The target is single-stranded DNA-binding protein from Kocuria: MARNEVTLEGFVRKIDLRYTPSGTAVLNLKVPIDRRAKNKDTGEWETTNTTWWQLTTWQEDAEFQAEHLQEGSLIQFTGMPELEQQEGRDGKTYFNAVMKWPKIALVLRAPREKPQGGQRGQQSSQGGRSAWSQPAPQGGARGGYDWGADSEDEPPF

The starting binder is a nanobody, numbered sequentially along its chain: EVQLVESGGGLVQPGGSLRLSCAASGRTFDDYFMGWFRQAPGKGRELVASILRLNGRTYYPDSVEGRFTISRDNAKRMVYLQMNSLRAEDTAVYYCAAGRPGSGLGGWGYWGQGTQVTVSS

Here is the predicted structure of the unmutated complex.
Amino acid sequence: MARNEVTLEGFVRKIDLRYTPSGTAVLNLKVPIDRRAKNKDTGEWETTNTTWWQLTTWQEDAEFQAEHLQEGSLIQFTGMPELEQQEGRDGKTYFNAVMKWPKIALVLRAPREKPQGGQRGQQSSQGGRSAWSQPAPQGGARGGYDWGADSEDEPPF
Amino acid sequence: EVQLVESGGGLVQPGGSLRLSCAASGRTFDDYFMGWFRQAPGKGRELVASILRLNGRTYYPDSVEGRFTISRDNAKRMVYLQMNSLRAEDTAVYYCAAGRPGSGLGGWGYWGQGTQVTVSS
Repeated sequence: MARNEVTLEGFVRKIDLRYTPSGTAVLNLKVPIDRRAKNKDTGEWETTNTTWWQLTTWQEDAEFQAEHLQEGSLIQFTGMPELEQQEGRDGKTYFNAVMKWPKIALVLRAPREKPQGGQRGQQSSQGGRSAWSQPAPQGGARGGYDWGADSEDEPPF
Repeated sequence: EVQLVESGGGLVQPGGSLRLSCAASGRTFDDYFMGWFRQAPGKGRELVASILRLNGRTYYPDSVEGRFTISRDNAKRMVYLQMNSLRAEDTAVYYCAAGRPGSGLGGWGYWGQGTQVTVSS
């Protein structure tokens, strides 16, 4: 049989649980996937592209995932990739990477201590401030760390 | 597995408030996501509120958002629906419902008998 699934790993940036009037749950997750490359002139790693994935799950799996995932969860997701055309709020056409009914695996990792000069020796015990690793490079995704920007700087969906 | 009994329905004037209660019996109340549905005469049953079992995330359709509030008390095995600013179109039989992840039923498998809410001047 031809292979038609991919597996990707990324941090969940948005969790949106909704219901149809009849009560069917619909969960949308948004996960940016960065492409990083080493700049041959400077030797520094930089993000050259970010693809925003929309993962959609329905029914009881949607509710289950909405309870066990939070913004910042690191997941692996496996399924058939699709492109969907959508019109953004600005009237522009966008193509979104979409995966319906993904198989989702939560990647569990121990929190790492953050070495920062004098502070790096400190463990923040209730350190929800650093309970999970920082996402990929801060400048890589335009929406990665400035979600308060206008809608053109966020995923269009 | 779980049995649900609603109470608190009745007759109320437009603009009024009611609080519905749903008592759950059974050993595993914490395993269920909970919701309230309503059915007006001649219409299909529709979801008006849901609340997840672990993190308490809620959902409301636009027709009731800002007016209805679902809550749950796991220690008392109770689910509530606070209905404010009631309108005539809120008149319906209200049902408490429960579902369990992994049941294979695709959603809401357990239902109460319903309680009538009538909004009339």

All structures and binding effects here are computed estimates that only experiments could confirm.

Does the L52Y, N55H, R57M variant show enhanced predicted affinity over the starting design? No, it is greatly diminished. In the starting binder's CDR2 loop, L52 nestles among target L17, E63, A66 and E67, N55 hydrogen-bonds to the backbone of target A66, and R57 lies against target L17. Tyrosine may be too bulky to replace that leucine, but the variant cannot be placed reliably on the target, so the cause is uncertain. The starting design is kept.

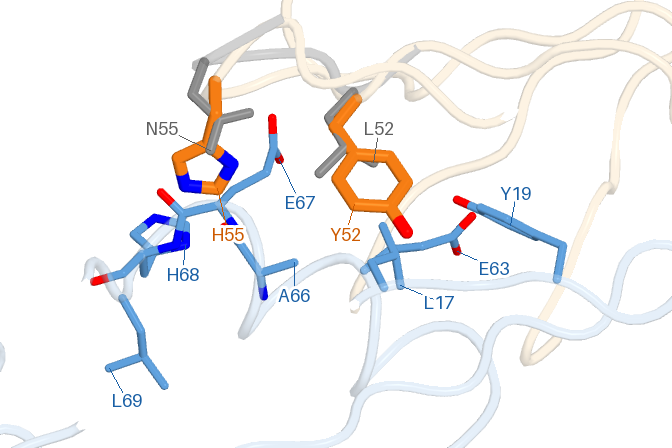
L52Y and N55H are overlaid on the earlier pose near target L17, A66 and E67, with old side chains gray, new ones orange and target residues blue. The close-ups each come from a single predicted structure, whose polar contacts are dashed; a bond that most other predictions lack is treated as absent in the text.

Compared with the starting design, has the Y59D, L105W version improved in predicted binding? No, binding has declined sharply, and no dependable pose emerges. Binder Y59 rests against target R18 and Y19 and hydrogen-bonds to the latter's backbone, while binder L105 only grazes target E60. A short, charged aspartate probably cannot replace the ring's broad contact.

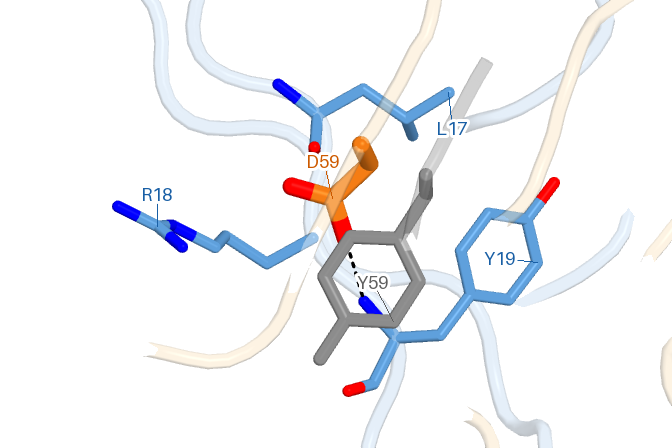
Y59D is shown beside target L17, R18 and Y19.

True or false: the L52G, R57G, W108Y variant would outperform the starting design in modelled binding? False, it would badly underperform, with its position unresolved. The glycines remove two side chains that cover target L17 and may also loosen CDR2. Tyrosine, meanwhile, may not reproduce the hydrogen bond from binder W108 to the backbone of target G23.

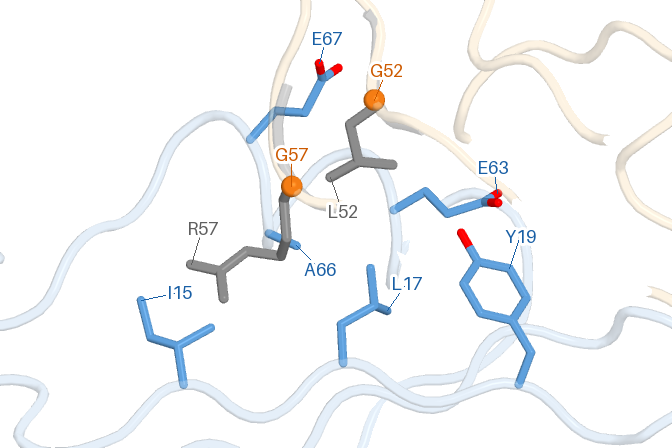
L52G and R57G are overlaid on the earlier pose near target I15, L17 and A66.

After S50R, L54N and Y59W, does predicted binding go down? Yes, it goes down steeply, leaving no trustworthy pose. Binder S50 and Y59 both touch target Y19, so enlarging them together could crowd that ring. Asparagine also offers less nonpolar surface than binder L54 lays against target E67.

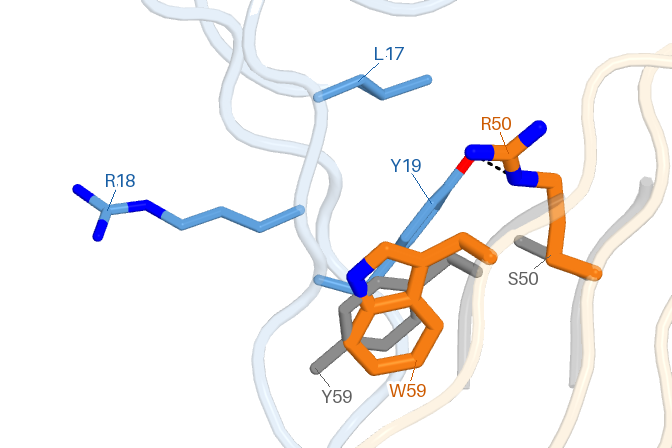
Y59W and S50R appear with target L17, R18 and Y19.

With S103V and G106V, is the binder expected to attach better than before? No, it is expected to attach far less well, and its placement is unclear. In the starting CDR3 loop, S103 and G106 only brush target E60, with G106 also near target Q59. Such light contacts do not explain the loss, though branched valines might restrict the loop's shape.

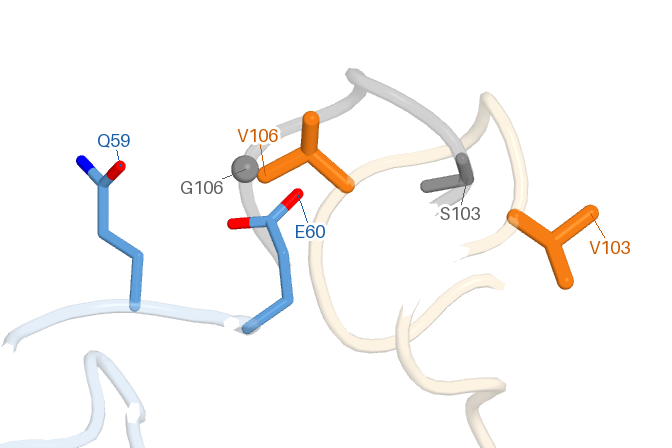
G106V and S103V are shown near target Q59 and E60.

What is the verdict on L54K with G106T: a help, a hindrance or neither for predicted binding? A large hindrance. Lysine might seem a good partner for target E67, which binder L54 touches, yet no credible pose results. This variant again puts a branched residue in place of binder G106, hinting that the glycine matters, although neither substitution is tested alone.

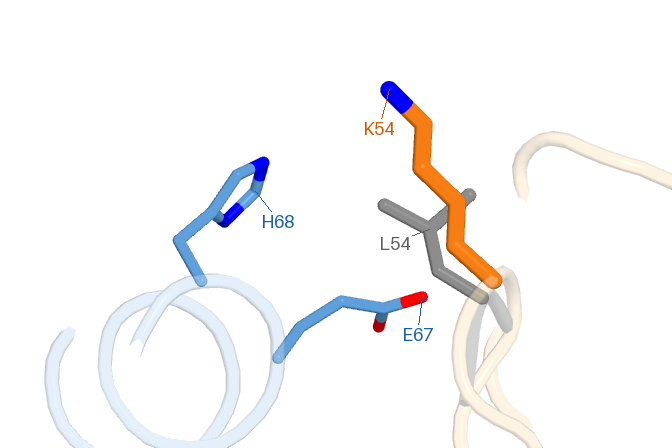
L54K is shown beside target E67 and H68.

Does the L54F, Y59I variant show enhanced predicted affinity over the best design so far, still the starting one? No, it is much diminished, and the new contacts cannot be read reliably. Phenylalanine keeps binder position 54 nonpolar. Isoleucine, however, lacks both the ring and the hydroxyl that binder Y59 presents to target R18 and Y19, making it the likelier cause.

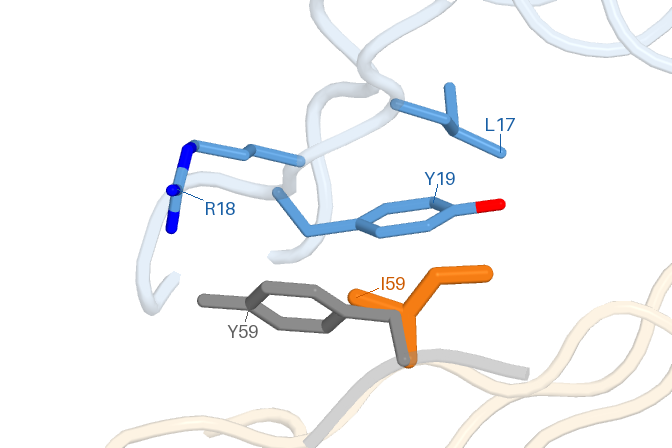
Y59I is overlaid on the earlier pose beside target L17, R18 and Y19.

Compared with the starting design, has the R53N, R57V version improved in predicted binding? No, binding is on a par. Binder N53 keeps the backbone hydrogen bond to target E67 but loses arginine's packing and salt bridge there, and binder V57 makes no lasting contact with target L17. Both arginine side chains therefore seem dispensable in this setting. The starting design stays.

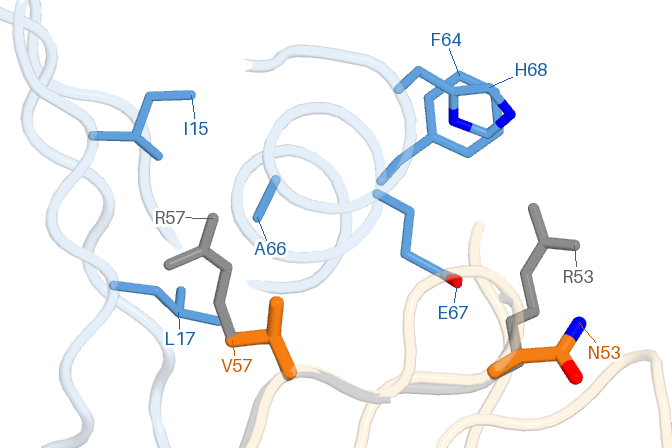
R53N and R57V appear with target I15, L17 and E67.

True or false: the S50L, W108D variant would outperform the starting design in modelled binding? False, it would underperform by a wide margin, without a settled pose. Leucine may crowd target Y19 where the small binder S50 fits. Aspartate also cannot donate the hydrogen bond that binder W108 offers target G23, or match its flat packing surface.

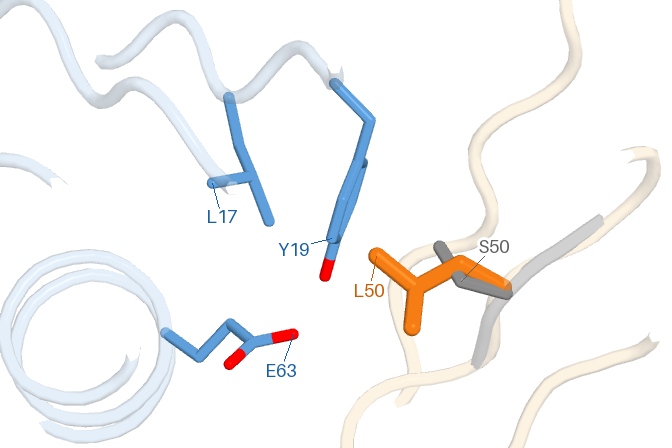
S50L is overlaid on the earlier pose near target L17, Y19 and E63.

After S50R, N55S and G106L, does predicted binding go down? Yes, it goes far down, and the binder has no convincing placement. Arginine may be too large beside target Y19, serine may fall short of the target A66 backbone that binder N55 reaches, and leucine replaces a flexible CDR3 glycine. Any of these could contribute.

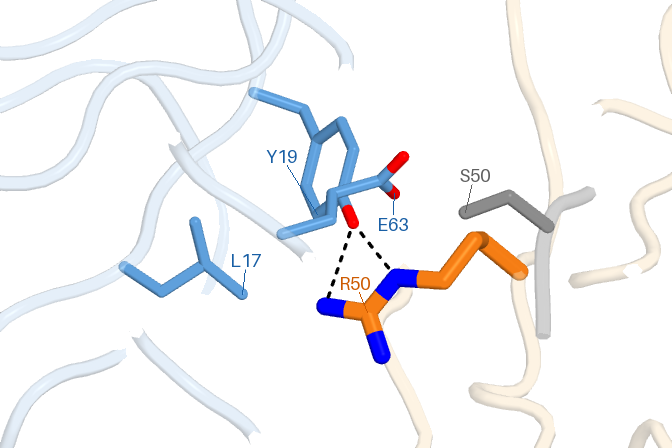
S50R is shown with target L17, Y19 and E63.

With L52N, R100N and P101K, is the binder expected to attach better than before? No, the prediction is much weaker attachment, with no clear pose. Polar asparagine seems a poor substitute for binder L52 against nonpolar target L17 and A66. Replacing binder P101 also removes a rigid residue that leans on target F64, whereas binder R100 has no stable contact to lose.

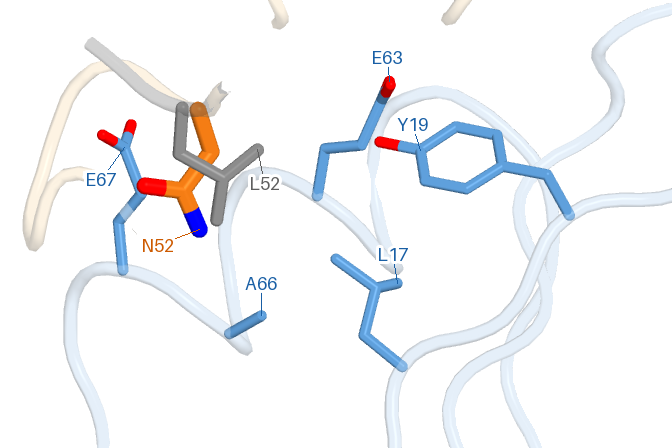
L52N is overlaid on the earlier pose among target L17, E63, A66 and E67.

Are F33L, Y59L and S103N together a help, a hindrance or neither for predicted binding? A major hindrance, leaving the pose undetermined. Two aromatic rings disappear: binder F33 against target E63, and binder Y59 against target R18 and Y19. Leucine cannot supply tyrosine's hydrogen bond either. The effect of changing binder S103, at the fringe of target E60, is unclear.

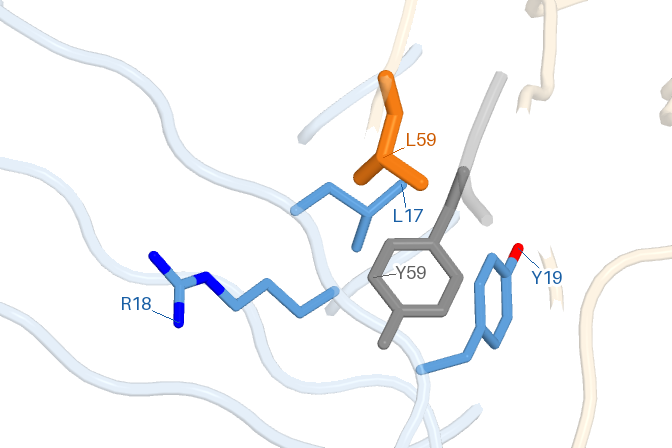
Y59L is shown beside target L17, R18 and Y19.

Does the L54Y, R100E variant show enhanced predicted affinity over the starting design? Yes, it is enhanced. Binder Y54 keeps leucine's packing and backbone hydrogen bond with target E67, while binder E100 now just grazes target E60. Elsewhere, binder N55 gains a backbone hydrogen bond to target E67, and binder R53 stops packing against it. The added bond may help, but two neighboring glutamates offer no obvious benefit. Both substitutions are carried forward in the best design so far.

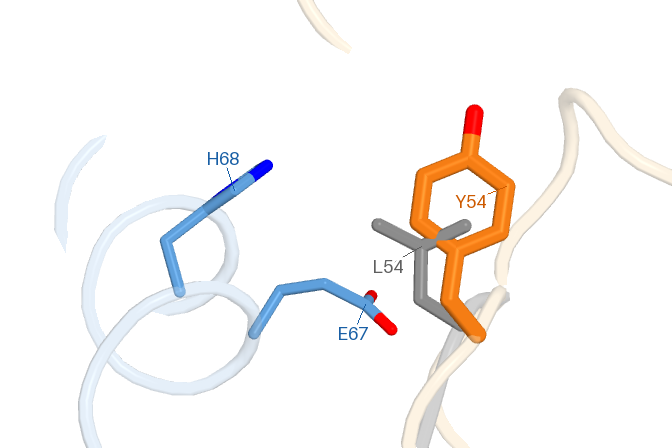
L54Y is shown beside target E67 and H68.

Compared with the best design so far, has the F33R, R53L, S103R version improved in predicted binding? No, binding has declined greatly. Binder R33 adds a salt bridge to target E63, but binder L53 loses the one to target E67. Two backbone hydrogen bonds also vanish, from binder position 103 to target E60 and from binder N55 to target E67. These losses may outweigh the new charge pair.

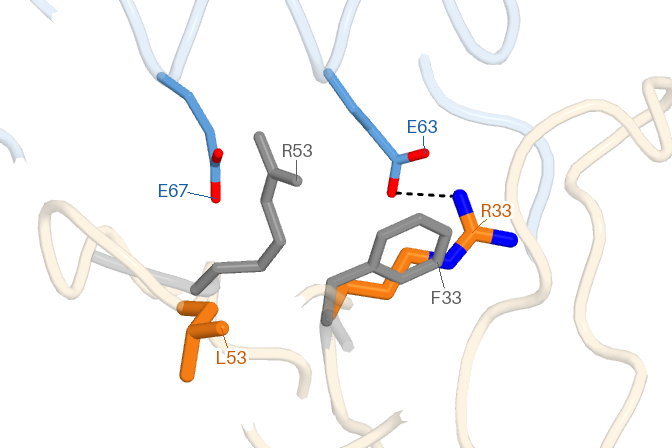
R53L and F33R appear near target E63 and E67, with the old binder overlaid on the new pose.

True or false: the R53N, Y59F, G102K variant would outperform the best design so far in modelled binding? False, it would fall far short, with no reliable pose. Phenylalanine lacks the hydroxyl that bonds to the backbone of target Y19, and lysine may distort the loop where binder G102 bonds through its backbone to target E60. Since an earlier variant tolerates R53N, these two are the stronger suspects.

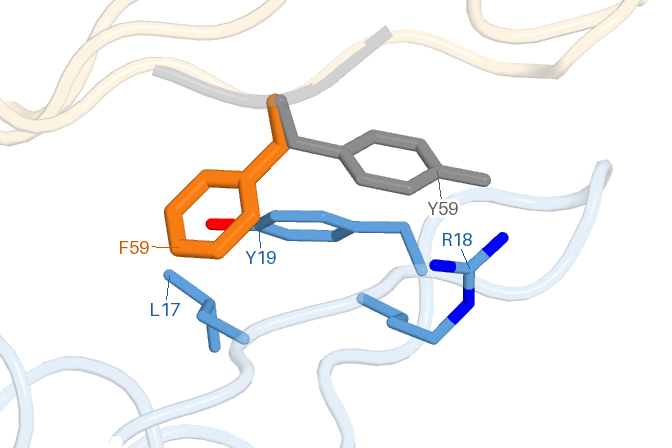
Y59F is overlaid on the earlier pose beside target L17, R18 and Y19.

After R53K and G102P, does predicted binding go down? Yes, it goes down. Binder K53 retains the backbone hydrogen bond to target E67 but loses the salt bridge despite its positive charge. Binder P102 loses the bond to target E60, as expected of a residue with no backbone NH to donate. Neither substitution is kept.

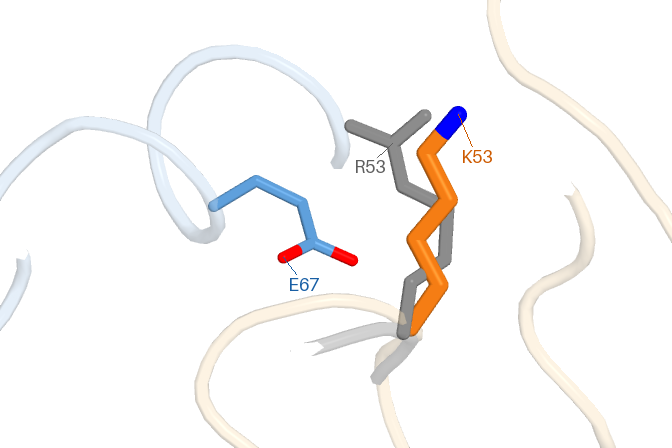
R53K appears beside target E67, with the old binder overlaid on the new pose.

With F33H, Y54L and G109D, is the binder expected to attach better than before? Yes, it is predicted to attach better, and all three are kept. Binder H33 lies against target E63 as phenylalanine does, and the restored L54 holds the same contacts with target E67. Binder position 109 has no lasting target contact before or after, while binder R53 loses its salt bridge to target E67. These contacts do not explain the gain.

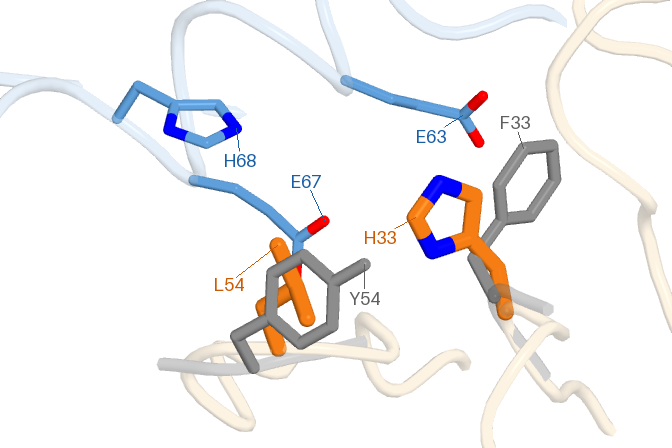
Y54L and F33H are shown with target E63, E67 and H68.

The best design overall carries F33H, R100E and G109D, and is predicted to bind far better than the start, with a well-defined interface: EVQLVESGGGLVQPGGSLRLSCAASGRTFDDYHMGWFRQAPGKGRELVASILRLNGRTYYPDSVEGRFTISRDNAKRMVYLQMNSLRAEDTAVYYCAAGEPGSGLGGWDYWGQGTQVTVSS

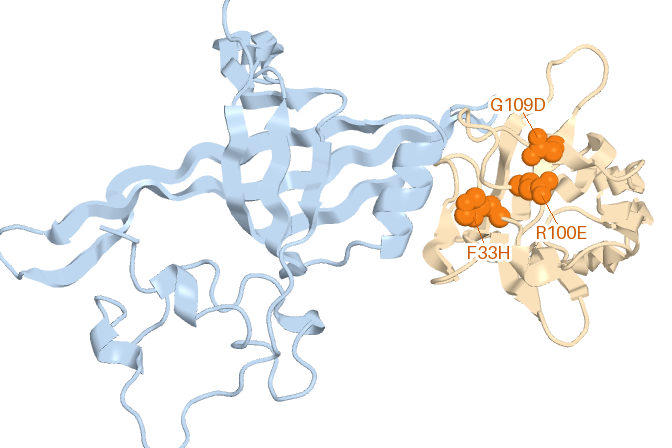
The final complex shows the target in pale blue and the binder in pale orange, with side chains that differ from the start as orange spheres.

The predictions favor a binder that surrounds target Y19 with L47, a small S50, and aromatic Y59 and W108. Those two rings also donate hydrogen bonds to the target backbone at Y19 and G23, while binder F37 adds packing against G23. Nearby, the favored arrangement has a medium-sized, nonpolar binder L52 against target L17 and A66, and binder N55 bonding to the A66 backbone.

Target E60 and E67 appear best served by backbone hydrogen bonds, from binder residues 102 to 104 and 53 to 55 respectively, with salt bridges optional. Binder position 54 accepts leucine or tyrosine, and position 33 accepts phenylalanine or histidine against target E63. Because every variant combines substitutions, these preferences remain inferences. With that caution, the predictions argue against replacing binder L52, Y59 or W108, enlarging S50, giving up the glycines at 102 and 106, or adding positive charge simply because the target surface is acidic.